# Editing a minibinder against GreA

The starting design is a 63-residue helical minibinder modelled against GreA, a bacterial transcription elongation factor.

Target sequence: MGTHYITRKGYERLHEQLAELRAEQPLVRDRIAVARELGDLSENAEYHAAREEMTMLMYKIDSLEAKINSCRIVEEEEIDISSVRFFTKVTLMDLKQKKEKVFKLVSAEDMDIASGRISIQSPLAKGLIGKKVGEKTKITVPAGELEFEILKIEKYFDQQD

Starting design: SSPSEEELRAFIRFLAKNGFSEDEIAEIFAEFDEEELLRLAANQKNPEEILRIFRRFLEAGSR

Computed backbone of the complex, before any changes:
Amino acid sequence: MGTHYITRKGYERLHEQLAELRAEQPLVRDRIAVARELGDLSENAEYHAAREEMTMLMYKIDSLEAKINSCRIVEEEEIDISSVRFFTKVTLMDLKQKKEKVFKLVSAEDMDIASGRISIQSPLAKGLIGKKVGEKTKITVPAGELEFEILKIEKYFDQQD
Amino acid sequence: SSPSEEELRAFIRFLAKNGFSEDEIAEIFAEFDEEELLRLAANQKNPEEILRIFRRFLEAGSR
């Protein structure tokens, strides 16, 4: 399990999500208690459904807590633009389409396809990370091959569009 | 492996039939998770919405 680099806003959103999940616990606990009063526990479908929901809820809480505990908040001053990295906006030349493209590498919590914010886990991002201005990269996927040249690298940190 | 490969190829043909170029399709496959693409291909409840999502992705990168 690696360090999860995140903005301050992203970290706050994870904690908000955790609080929401924790707030569900007493509600599901109440459903279990009510279902238990309705009859034989071994044949009570509502009781078993509520128990399963609690199991899933506890798993989600544990997973999110582990993610939060692995977080490192990144400040803008720490972002090195000498190469494509997390929290950079990258201007590319698509060598096959002869078009400029702009992508913004963000954590999964901040991903937004419509604004060009791409996940660092995608093949696209993996092919770009580590490249410097002037370098070329080829990215192979089942549907074909992409070829880009890095034109410009800028910080992309807590920016509004 | 073979069934998922056949499903992906069929999805590639579906995108091509709906006006996406080879380069555009490769860009989509570079961003979207293969598992998500297979799920979208198998569950085509609203194919027009799927196509709109991909068009927006391609347009957002073009500047």

Helix 2 of the binder lies against the target's Ile113, Ile118, Leu124 and the stretch from Val141 to Leu146. Helix 4 rests on the target's Phe103 and Ile113, and ends in a backbone hydrogen bond to its Val102.

All structures and binding effects here are computed estimates that only experiments could confirm. Each mutant is made from the best design so far and compared with it, and its edits are kept only where stated.

## Backbone contacts and their neighbours

A30V is worth a look, because it is predicted to impair binding. The binder's Ala30 sits against the target's Leu124 and shares a backbone hydrogen bond with it, whereas the mutant finds no reliable pose. A branched side chain may be too bulky for so close an approach.

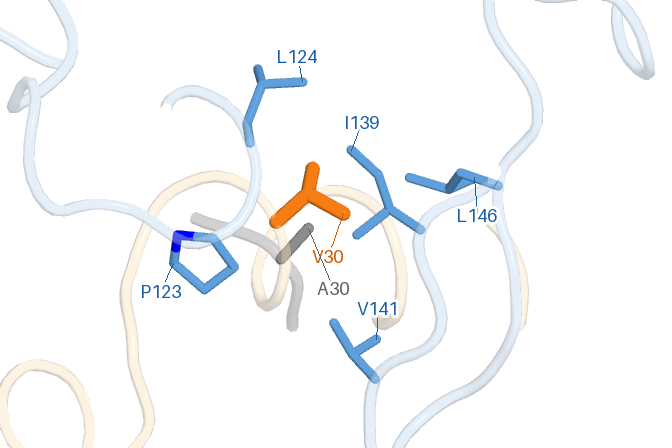
The A30V edit near the target's Pro123, Leu124 and Val141, with the old side chain gray, the new one orange and target residues blue. Only one of the repeated predictions is pictured each time, with dashes for its possible hydrogen bonds; a bond that most other predictions lack is treated as absent in the text.

The modelled interface after G61V is plausibly more stable. At the end of binder helix 4, valine keeps glycine's backbone hydrogen bond to the target's Val102 and adds a contact with Phe103, probably burying more nonpolar surface. The binder's Ile25 also reaches the target's Ala143, while its Glu31 loses a hydrogen bond to Ser122. This mutant becomes the best design so far.

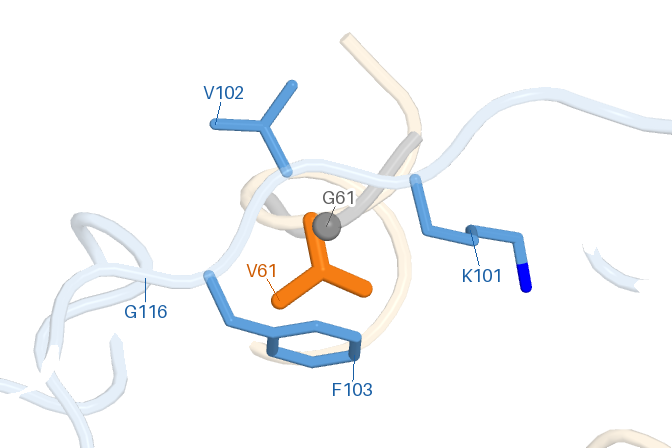
G61V beside the target's Val102 and Phe103.

At the same binder position, V61K greatly weakens predicted binding. Valine's fit against the target's Phe103 gives way to a complex that cannot be placed with confidence. A long, positive side chain seems ill suited to a nonpolar spot near the target's Lys101.

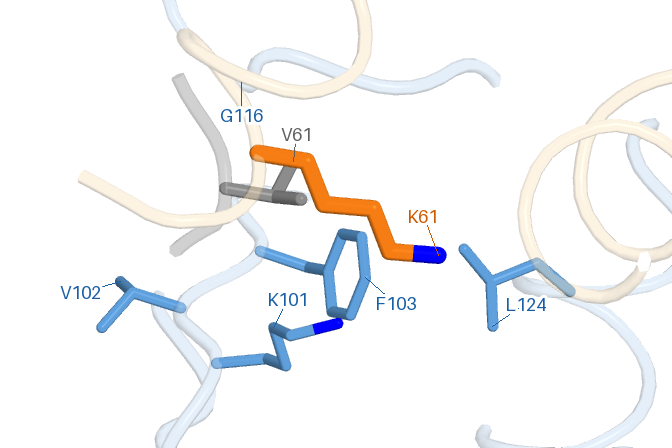
V61K laid onto the earlier pose, with the target's Lys101, Val102 and Phe103.

Once F57E is introduced, the design is expected to be a weaker binder. Phe57, in binder helix 4, covers the target's Phe103 and Ile113, and with glutamate no dependable pose emerges. The likely cost is stripping water from a charged group to set it against a hydrophobic surface.

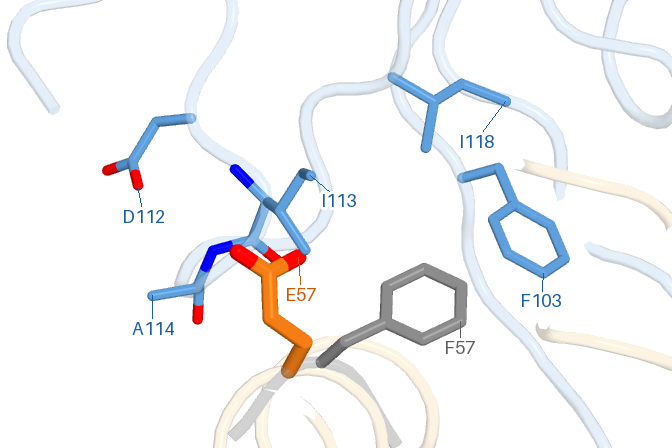
F57E laid onto the earlier pose, with the target's Phe103, Ile113 and Ile118.

## The hydrophobic patch and its edges

Let's talk about E31M+S62D. It helps predicted binding greatly. In binder helix 2, Glu31 touches only the target's Ile118, while methionine reaches Ile113 as well and brings no charge to these nonpolar residues. In the binder's tail, Ser62 simply rests on the target's Lys101, whereas aspartate forms salt bridges with Lys99 and Lys101. Both changes make chemical sense, but their shares cannot be separated. Both are carried forward.

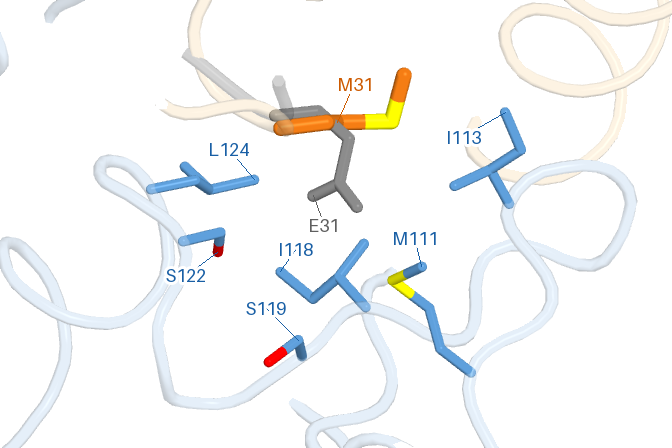
E31M among the target's Ile113, Ile118 and Leu124.

L8A deserves a look, since it impairs computed binding. Leu8, in binder helix 1, leans on the target's Pro142, which alanine only grazes. The binder's Ile12 picks up that contact, but its Ala30 loses packing against the target's Leu124 and its Met31 against Ile113. The smaller side chain may subtly change how the helices sit.

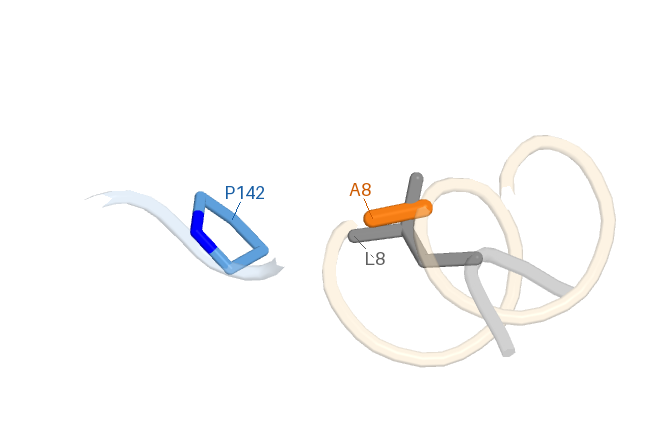
L8A next to the target's Pro142.

After E27L+F57A, the modelled interface is plausibly more stable. The binder's Glu27 forms a salt bridge with the target's Lys101, but also lies near the like-charged Asp94. Leucine gives up both interactions, still touches the target's Lys101 and Phe103, and adds Leu146. The binder's Ala57 keeps only the contact with Ile113, while its Met31 now reaches the target's Phe103.

Nonpolar packing from helix 2 seems to make up for the missing ring, although neither edit is tested alone. This pair joins the best design so far.

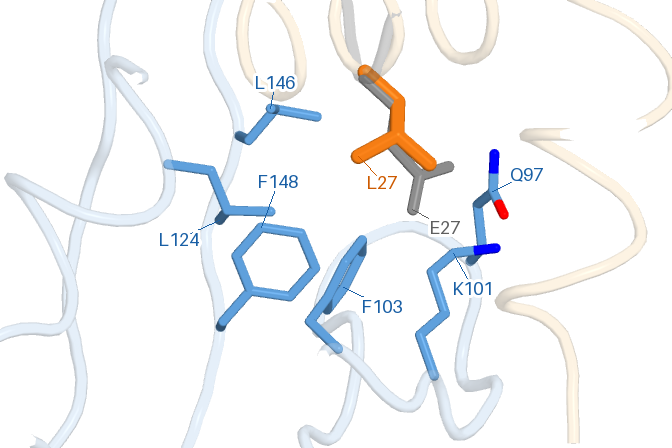
E27L facing the target's Lys101, Phe103 and Leu146.

A pair of aromatic edits in the binder, L27Y+V61W, sharply weakens predicted binding. Tyr27 keeps leucine's contacts, adding the target's Phe148 and a hydrogen bond to Asp94. Trp61 has the same partners as valine. The contacts do not explain the decline, though either ring might crowd the interface.

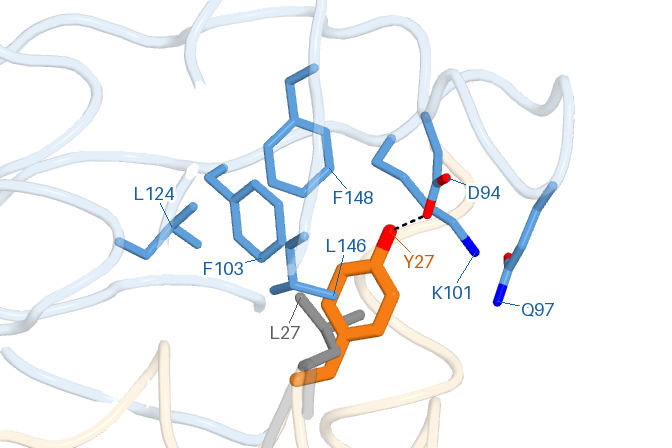
L27Y with the target's Asp94, Lys101, Phe103, Leu146 and Phe148.

With L27R+A30P in place, the design is expected to be a far weaker binder. The binder's Arg27 abandons the target's Phe103 and Leu146 for Gln97, and brings positive charge close to Lys101. Pro30 keeps the backbone bond to the target's Leu124 and touches more of its neighbours, but the binder's Phe29 loses the target's Val141 and Pro142. Charge repulsion, a helix distorted by proline, or both could be responsible.

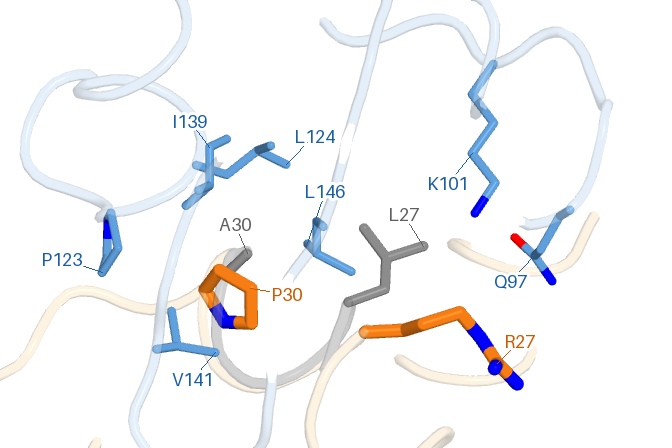
L27R+A30P near the target's Gln97, Lys101, Leu124 and Val141.

## The binder's tail and helix 2

Next is V61M+R63D. It hurts binding in the model. The binder's Met61 retains valine's contacts and adds the target's Gly116. Its Arg63 makes a salt bridge and a backbone hydrogen bond with the target's Glu100, but aspartate keeps neither and merely brushes Val102. An acid is probably a poor partner for Glu100, though methionine may contribute to the loss.

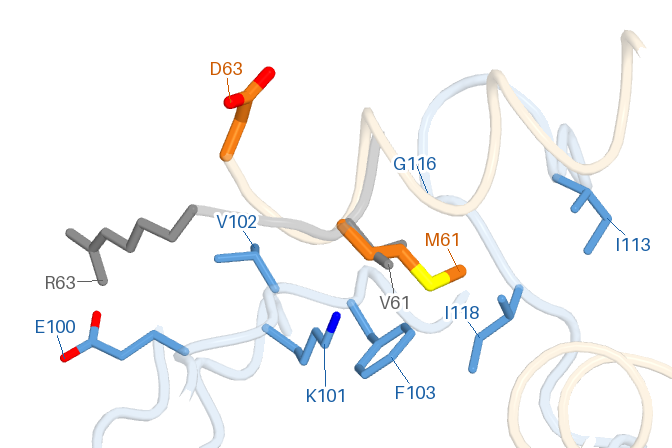
V61M+R63D along the target's Glu100, Val102, Phe103 and Gly116.

E36K+R63L is worth a look, because it severely impairs predicted binding. Glu36, in binder helix 3, hardly meets the target's Met111, and lysine makes no lasting contact. Leu63 loses arginine's whole hold on the target's Glu100 and Val102. The pose shifts, and the binder's Met31 leaves the target's Ile118. This again points toward a role for Arg63, without isolating it.

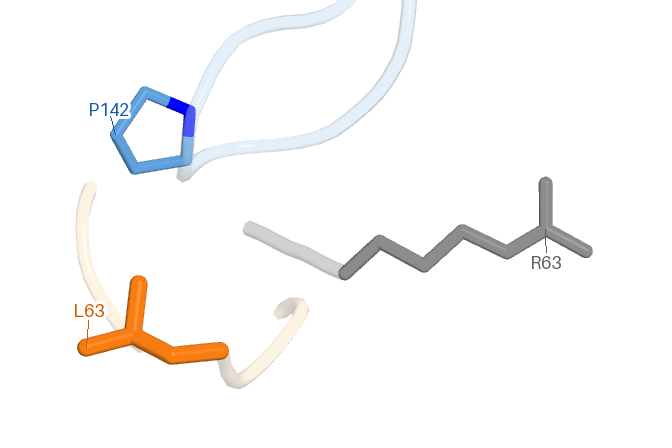
R63L, with the old binder laid onto the new pose and the target's Pro142 drawn.

The computed interface after A30S+E36P is plausibly about as stable as before. The binder's Ser30 preserves alanine's packing and backbone bond with the target's Leu124, while Pro36 gives up only the faint touch on Met111. Set beside the valine result, this suggests that smallness matters most at position 30.

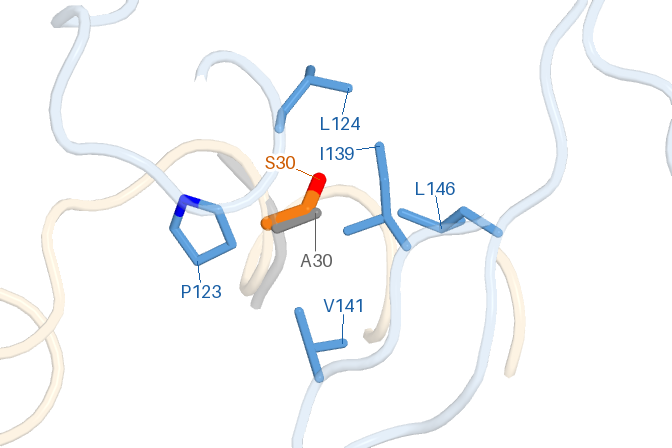
A30S against the target's Pro123, Leu124 and Val141.

Within binder helix 2, D23R+M31W weakens predicted binding. Arg23 trades aspartate's salt bridge with the target's Lys96 for one with Asp94. Trp31 keeps methionine's contacts with the target's Phe103 and Ile118, and adds Ile113. Nothing in these contacts clearly accounts for the result, although the rigid ring may fit less comfortably or the arginine may be repelled by nearby lysines.

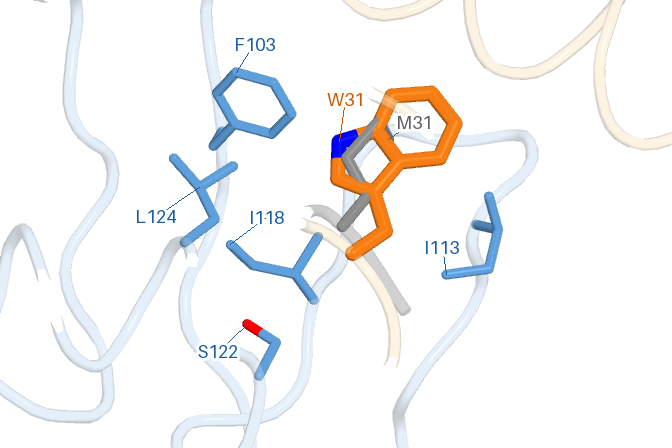
M31W among the target's Phe103, Ile113 and Ile118.

Once F29Y+V61L is introduced, the design is predicted to be a much weaker binder. The binder's Tyr29 meets the target's Val141, Pro142 and Ala143 just as phenylalanine does, and Leu61 keeps valine's contacts with Val102 and Phe103. Unchanged contacts leave the cause open, with a poorly placed hydroxyl and excess bulk at position 61 both possible.

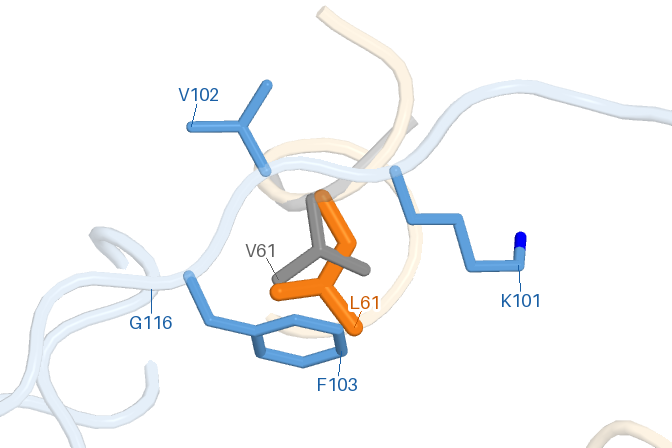
V61L beside the target's Val102 and Phe103.

## The rim and nearby side chains

Let's turn to I12R. It makes little difference to predicted binding. In binder helix 1, arginine touches the target's Ala143 as isoleucine does and adds a hydrogen bond to its backbone. Such a bond may gain little if water can satisfy the same groups.

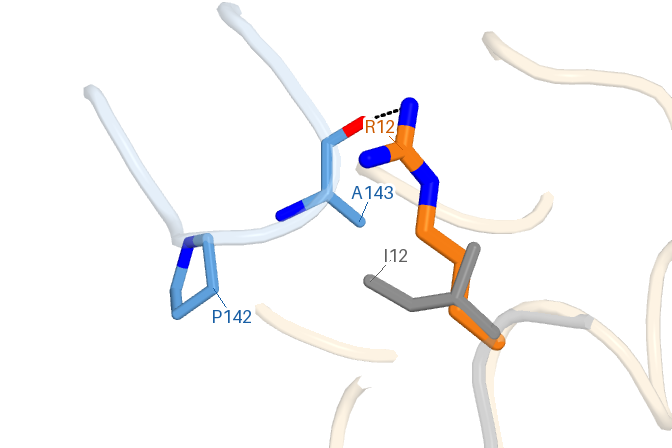
I12R near the target's Pro142 and Ala143.

R56K is worth a look, though it hardly moves computed binding. Arg56, in binder helix 4, skims the target's Ala114, and lysine settles more fully against it. The charge is conserved, and the added contact is presumably too minor to matter.

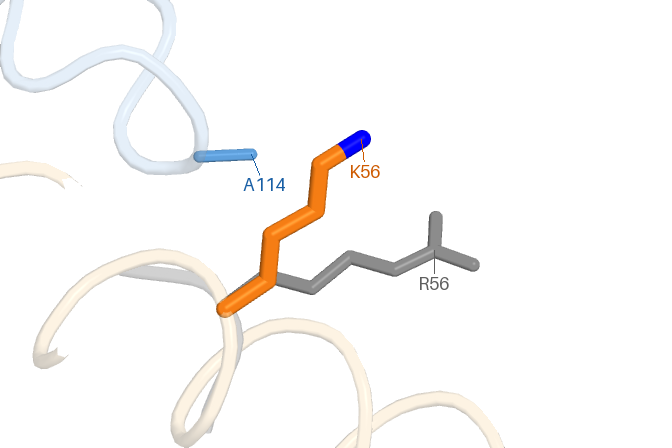
R56K next to the target's Ala114.

After I12M+M31H, the modelled interface is plausibly about as stable as before. The binder's Met12 stays on the target's Ala143. His31 keeps the target's Ile118 and exchanges Phe103 for Ile113, which the binder's Ile53 and Phe54 now also touch. A modest, probably uncharged ring appears able to stand in for methionine.

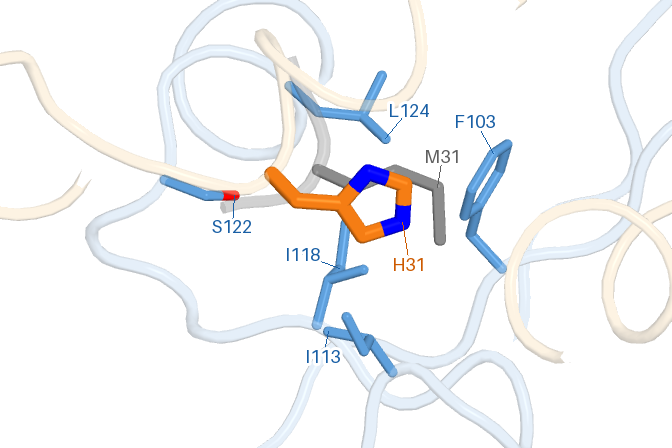
M31H with the target's Phe103, Ile113 and Ile118.

In the binder's loops, D33S+D62A leaves predicted binding about as it is. Ser33 loses aspartate's packing on the target's Gln121 and its hydrogen bond to the Ser122 backbone. Ala62 loses the salt bridges to the target's Lys99 and Lys101. These polar contacts seem dispensable here, which hints that Met31 supplied much of the earlier gain from E31M+S62D.

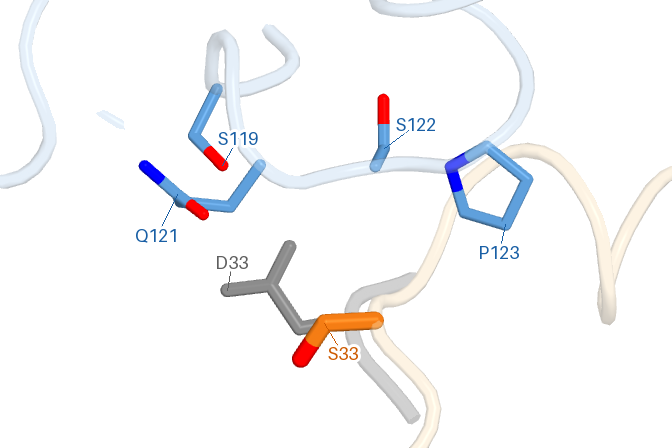
D33S beside the target's Gln121, Ser122 and Pro123.

## What this target wants

The overall best design carries E27L+E31M+F57A+G61V+S62D. It has a confidently modelled interface and is predicted to bind far better than the start.

Final design: SSPSEEELRAFIRFLAKNGFSEDEIALIFAMFDEEELLRLAANQKNPEEILRIFRRALEAVDR

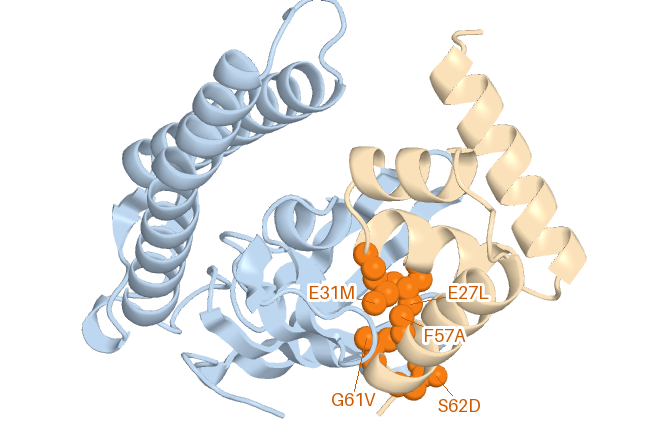
The final complex, with the target pale blue, the binder pale orange and side chains that differ from the start as orange spheres.

The predictions favor moderately sized, uncharged side chains over the target's Phe103, Ile113, Ile118 and Leu146, with leucine at binder position 27 and methionine or perhaps histidine at 31. Alanine suffices at 57 alongside Leu27, whereas glutamate there is disfavored. Beside the backbone hydrogen bonds, they favor alanine or serine at binder position 30, against the target's Leu124, and valine at 61, against Val102 and Phe103. Every larger residue tried at either position fares worse, though often with a second edit present.

The predictions also support keeping the binder's Phe29 on the target's Val141 to Ala143, its Arg63 opposite Glu100, and its Leu8, despite that residue's lost contact with Pro142. Binder positions 12, 33, 56 and 62 look tolerant. The main things to avoid are charge on the hydrophobic patch and extra bulk where the backbones meet, since more contacts alone do not ensure better predicted binding.